# Nanobody mutations against MutT4

The target is the bacterial putative mutator protein MutT4.

Target sequence: MTRPPTIKKRISSGGVIFRISENNIEVVLVAVRGRSWCIPKGIIEKGEDPPAAALREVREETGLAGEILDKIGWISYWFFLKEEMVRIHKTVHFYLLKYIDGKTDDHDDEVDEAKWFTIDEAIKKLSYKSEREIMQKAKAMIEKKLNPES

Starting nanobody, numbered sequentially: EVQLVESGGGVVQPGGSLRLSCAASGFTLGRINMYWYRQAAGIERELIASILISGSTDYVKSVKGRFTISRDNSENTMYLQMNSLRAEDTGLYYCAKKSRGGGPGGPGSSSDYYYWGQGTLVTVSS

None of these binders has been made or tested; all structures and outcomes are computed predictions.

## 1. Arg31His + Lys97Tyr + Ser109Asp

In the starting binder, the first reference, Arg31 and Lys97 form salt bridges with target Asp109 and Glu110, and Ser109 hydrogen-bonds to target Lys90. Is this variant predicted to strengthen or weaken binding?

Result: Predicted to weaken it greatly. No reliable pose emerges. Losing two salt bridges may be responsible, but the mutations cannot be judged separately.

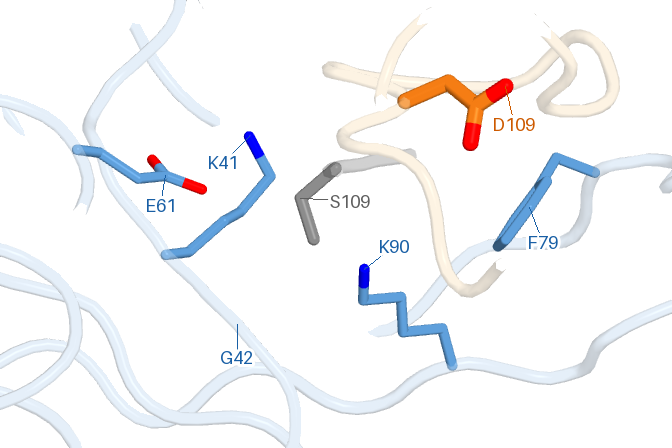
Ser109Asp laid onto the reference pose near target Lys41 and Lys90, with the old side chain gray, the new orange and target residues blue. In every panel, a dashed line is a polar contact in that particular model; the text counts only contacts that most of the models share.

## 2. Arg31Lys + Arg100Lys + Gly101Val

Binder Arg31 pairs with target Asp109, Arg100 contacts target Asp109, Glu110 and Asp112, and Gly101 has no stable partner. Would dropping this variant mean missing a better binder?

Result: No, predicted binding is about the same, so the reference stands. Lys31 only grazes target Asp109, Lys100 rests against target Glu110, and Val101 brushes target Arg33. Retaining positive charge may cushion the lost contacts.

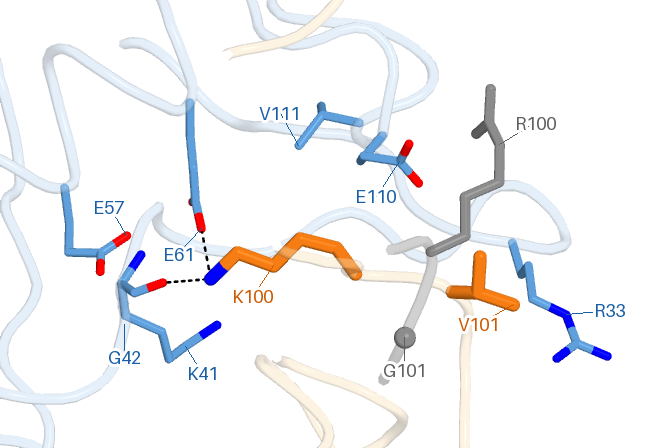
Arg100Lys + Gly101Val near target Arg33 and Glu110.

## 3. Tyr35His + Lys98Asn + Pro107Ser

Binder Tyr35 hydrogen-bonds to target Glu60, Lys98 pairs with target Glu57 and Glu60, and Pro107 lies against target Tyr77 and Tyr128. Does this variant weaken or strengthen predicted binding?

Result: It weakens it sharply, leaving no dependable pose. Disturbing two partners of target Glu60 at once is one possible cause.

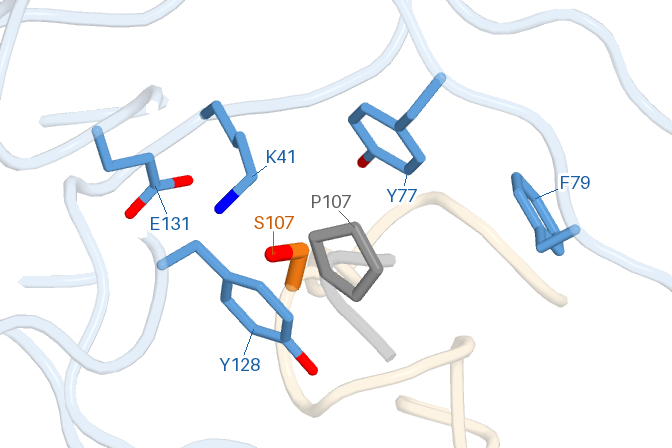
Pro107Ser near target Tyr77 and Tyr128.

## 4. Ile32Val + Ile53Asn + Gly108Phe

Binder Ile32 touches target Asp109 and Glu110, Ile53 touches target Asp106, and Gly108 grazes target Phe79. Is predicted binding better or worse than the reference's?

Result: Neither, and the reference stays. Phe108 settles against target Lys41, Ile75, Tyr77 and Glu131, and Asn53 hydrogen-bonds to the target's His107 backbone. Looser contact at Val32 and a lost salt bridge to target Arg10 may offset these gains.

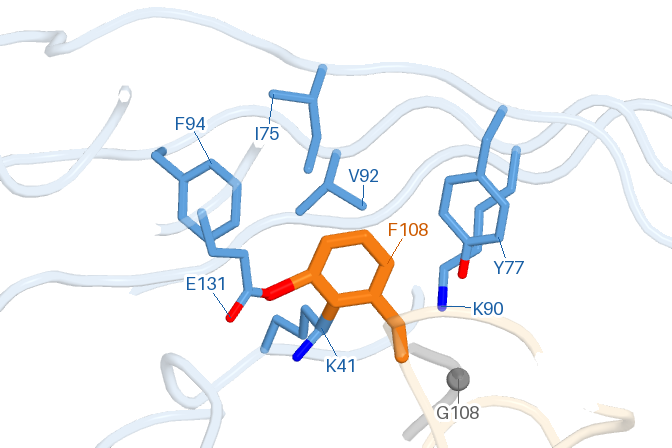
Gly108Phe among target Lys41, Ile75, Tyr77 and Glu131.

## 5. Pro107Gly + Ser110Tyr + Asp112Gln

In the binder's CDR3 loop, Pro107 touches target Tyr77 and Tyr128, Ser110 lacks a stable partner, and Asp112 pairs with target Arg10 and Lys90. Is this variant predicted to strengthen or weaken binding?

Result: Predicted to strengthen it, so it becomes the reference. The pose shifts, with Gly107 making only light contact. Tyr110 fits against target Val32, Cys38 and Lys41 and hydrogen-bonds to target Glu61. Gln112 hydrogen-bonds to the target's Glu57 and Ile43 backbone. An aromatic ring plausibly suits this partly nonpolar patch, and a neutral amide its acidic neighbor, though neither is tested alone.

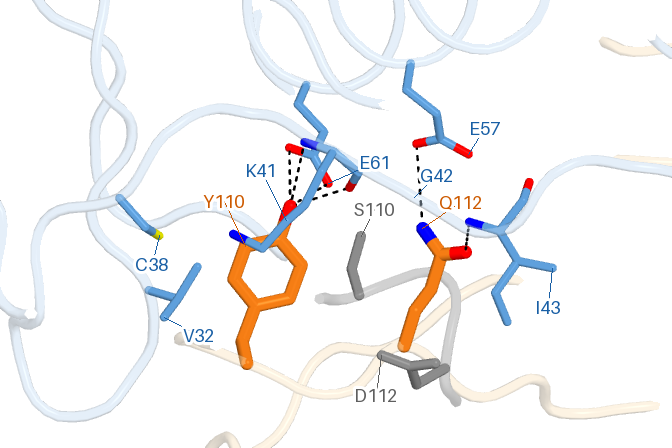
Ser110Tyr + Asp112Gln near target Val32, Cys38, Ile43, Glu57 and Glu61.

## 6. Arg100Tyr

In the shifted pose, binder Arg100 in CDR3 forms a salt bridge with target Glu61. Would skipping this mutation mean missing a better binder?

Result: Yes, predicted binding improves, and the mutation joins the reference. Tyr100 lies against target Glu61, Glu110 and Val111, and its backbone hydrogen-bonds to target Arg33. Ring packing appears to be worth more here than the charge pair.

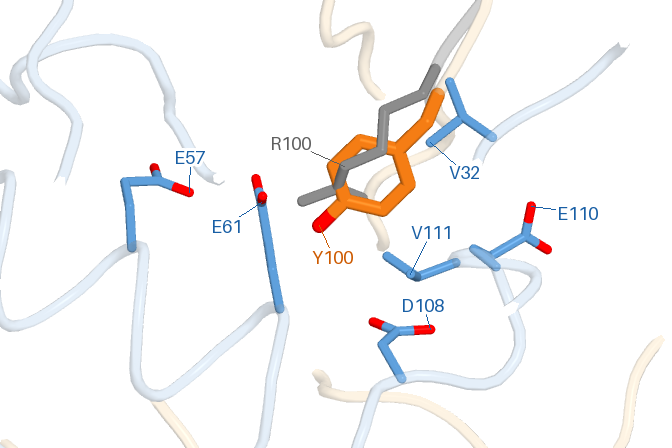
Arg100Tyr near target Glu61, Glu110 and Val111.

## 7. Ile53Asn + Tyr100Ser + Tyr113Phe

Binder Ile53 now touches target Asp108, Tyr100 covers target Glu61, Glu110 and Val111, and Tyr113 hydrogen-bonds to target Arg33. Does this variant weaken or strengthen predicted binding?

Result: It weakens it. Asn53 bonds to the target's His107 backbone, but Ser100 only skims the surface and Phe113 has no lasting contact. Losing the ring at 100, the hydroxyl at 113, or both is the likely cost.

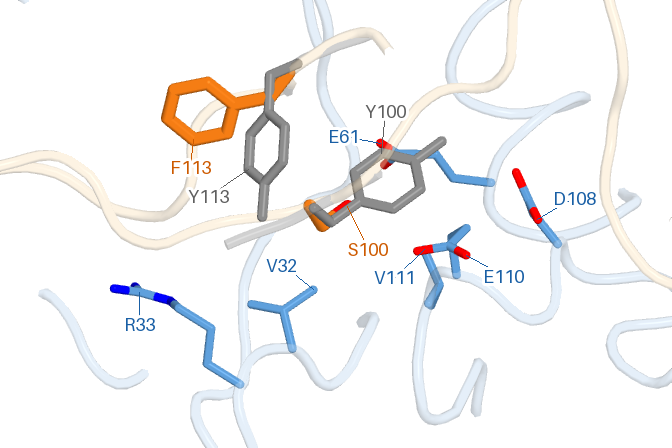
Tyr100Ser + Tyr113Phe near target Arg33, Glu110 and Val111.

## 8. Ser109Gly + Tyr110Arg

Binder Ser109 hydrogen-bonds to target Lys41 and Glu131, while Tyr110 contacts target Val30, Val32, Cys38, Lys41 and Glu61. Does this pair leave predicted binding better or worse?

Result: Worse. Arg110 gains a salt bridge with target Glu61 but sits near the positive target Lys41. Gly109 offers only a backbone hydrogen bond to target Tyr128. Repulsion and the missing serine bonds may outweigh the gains.

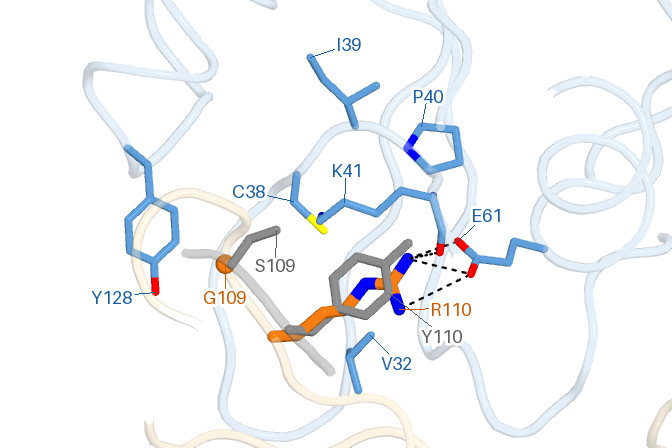
Ser109Gly + Tyr110Arg near target Lys41, Glu61 and Tyr128.

## 9. Ile53Val + Tyr114Phe

Binder Ile53 in CDR2 touches target Asp108, and Tyr114 in CDR3 hydrogen-bonds to target Glu45. Is this variant predicted to strengthen or weaken binding?

Result: Predicted to strengthen it, and both mutations are carried forward. Val53 rests on target Asp106, binder Ile32 gains contact with target Glu110, and Phe114 only brushes target Ile43 and Glu45. With hydrogen bonds lost, the contacts do not clearly explain the gain.

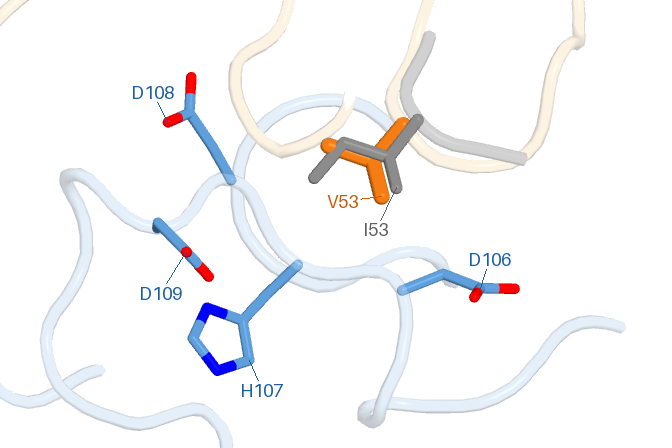
Ile53Val beside target Asp106 and Asp108.

## 10. Gly101Ile + Ser111Glu

Binder Gly101 has no regular partner, and Ser111 lightly touches target Arg10 and Lys90. Would leaving this variant out mean missing a better binder?

Result: No, it is predicted to bind about equally, and the reference is unchanged. Ile101 grazes target Arg33, while Glu111 forms salt bridges with target Arg10 and Lys90. The cost of stripping water from these charges may cancel their attraction.

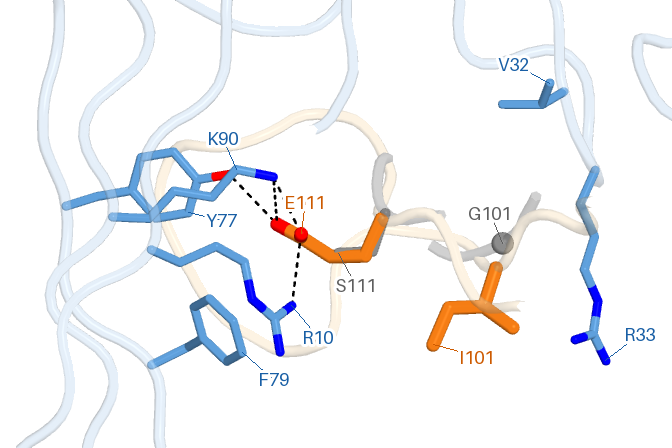
Gly101Ile + Ser111Glu near target Arg10, Arg33 and Lys90.

## 11. Tyr35Arg

Binder Tyr35 in CDR1 lies against target Glu60 and hydrogen-bonds to it. Does arginine weaken or strengthen predicted binding?

Result: It weakens it. Arg35 forms salt bridges with target Glu45 and Glu60 but approaches target Arg56, and CDR2 loses contact with target Asp106. Neutral tyrosine seems better suited to this patch of mixed charge.

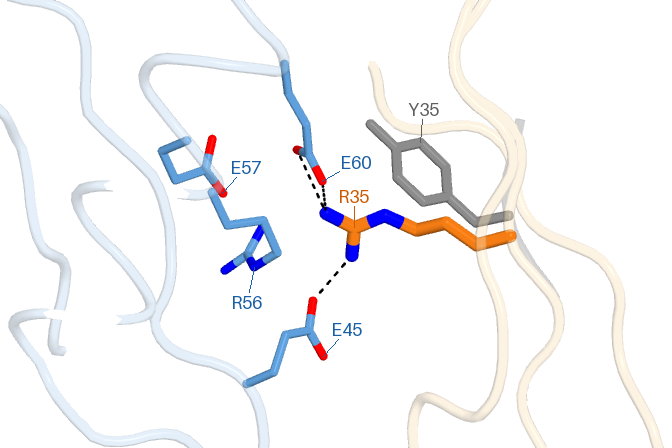
Tyr35Arg among target Glu45, Arg56 and Glu60.

## 12. Asn33Ser

Binder Asn33 in CDR1 hydrogen-bonds to the target's Asp108 and Glu60 backbone. Is predicted binding better or worse with serine?

Result: Worse. Ser33 keeps only the bond from its backbone to target Asp108. Serine is probably too short to link the target's helix and loop as asparagine does.

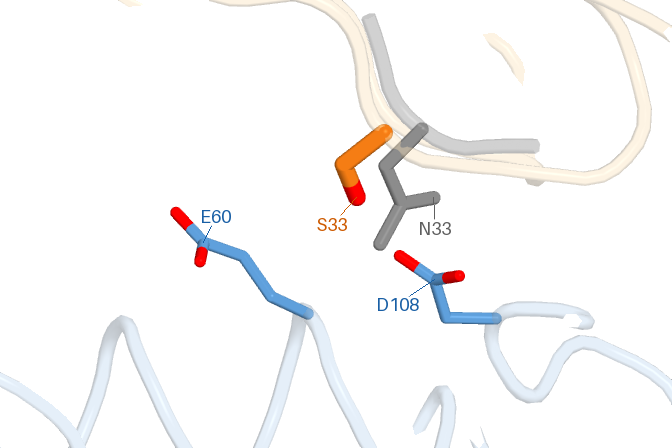
Asn33Ser near target Glu60 and Asp108.

## 13. Tyr110Arg + Gln112Glu

Binder Tyr110 occupies the patch around target Val32 and Cys38, and Gln112 hydrogen-bonds to target Ile43, Glu57 and Glu61. Is this variant predicted to strengthen or weaken binding?

Result: Predicted to weaken it greatly. The pose moves, pairing Arg110 with target Glu60, Glu61 and Asp108, and Glu112 with target Arg10 and Lys90. These salt bridges apparently cannot replace the lost packing and hydrogen bonds.

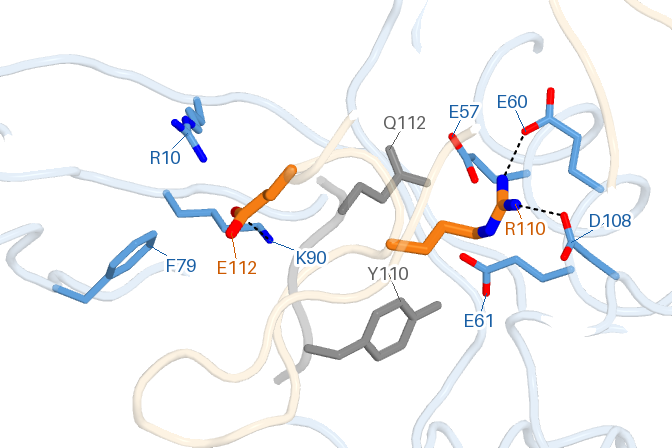
Tyr110Arg + Gln112Glu near target Arg10, Glu61 and Lys90, with the old binder laid onto the new pose.

## 14. Arg31Glu + Tyr100Trp

Binder Arg31 forms a salt bridge with target Asp109, and Tyr100 rests on target Glu61, Glu110 and Val111. Would dropping this variant mean missing a better binder?

Result: No, predicted binding falls steeply. Trp100 extends its contacts to target Val32 and Asp108, but Glu31 puts negative charge beside target Asp109. Repulsion is a likely cause, although the bulkier ring may contribute.

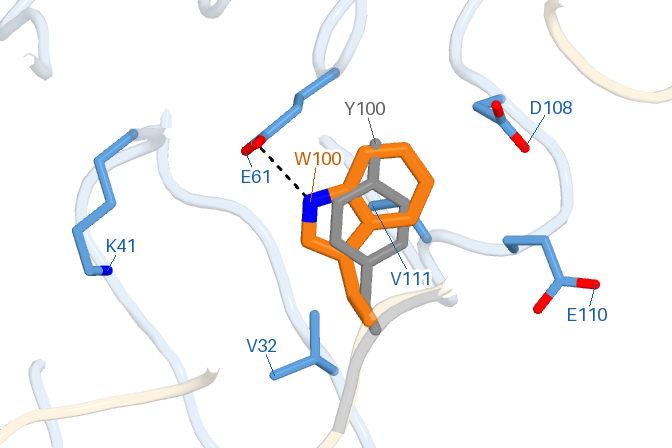
Tyr100Trp near target Val32, Glu61 and Asp108.

## 15. Asn33Thr + Ser56Glu + Gln112Tyr

Binder Asn33 links target Glu60 and Asp108, Ser56 hydrogen-bonds to target Arg59, and Gln112 bonds to target Ile43, Glu57 and Glu61. Does this variant leave predicted binding better or worse?

Result: Worse. Glu56 gains a salt bridge with target Arg59, but Thr33 loses the bond to the target's Glu60 backbone, and Tyr112 the bond to target Glu61. Either loss could matter.

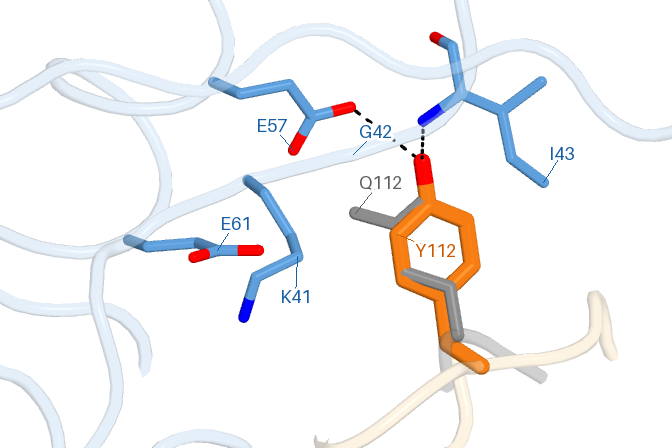
Gln112Tyr near target Ile43, Glu57 and Glu61.

## What does this target want from a binder?

Variant 9 is the best design, predicted to bind far better than the start. It carries Ile53Val + Arg100Tyr + Pro107Gly + Ser110Tyr + Asp112Gln + Tyr114Phe.

Final sequence: EVQLVESGGGVVQPGGSLRLSCAASGFTLGRINMYWYRQAAGIERELIASILVSGSTDYVKSVKGRFTISRDNSENTMYLQMNSLRAEDTGLYYCAKKSYGGGPGGGGSYSQYFYWGQGTLVTVSS

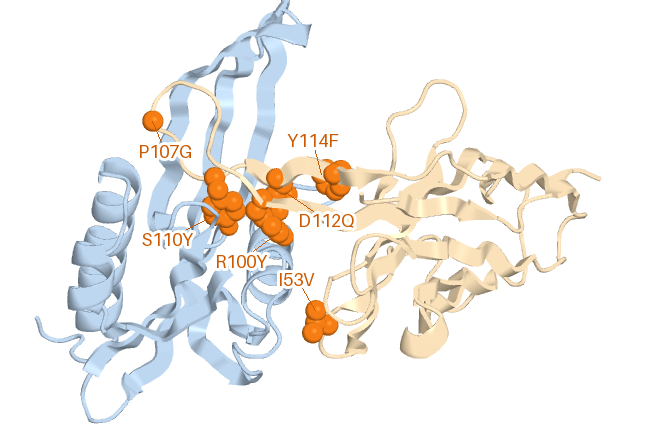
The final complex, with the target pale blue, the binder pale orange and side chains that differ from the start as orange spheres.

In the binder's CDR3, the predictions favor aromatic packing and neutral hydrogen bonding. Tyr100 covers target Glu61, Glu110 and Val111, Tyr110 fills the patch around target Val32 and Cys38, and Ser109 and Gln112 supply polar bonds. Of these, only Tyr100 is supported by an isolated mutation. Val53, Gly107 and Phe114 also belong to improved variants, but their individual value is unknown.

In CDR1, the predictions favor the amide of Asn33 and the neutral ring of Tyr35 beside target Glu60. They also suggest keeping binder positions 31, 97 and 98 positive opposite the target's acidic residues, though that evidence comes from combined mutations.

They disfavor serine at binder position 33, arginine at 35 and, less certainly, arginine at 110 or an acid at 31. Variants that add salt bridges at the expense of existing packing and hydrogen bonds repeatedly give weaker predicted binding.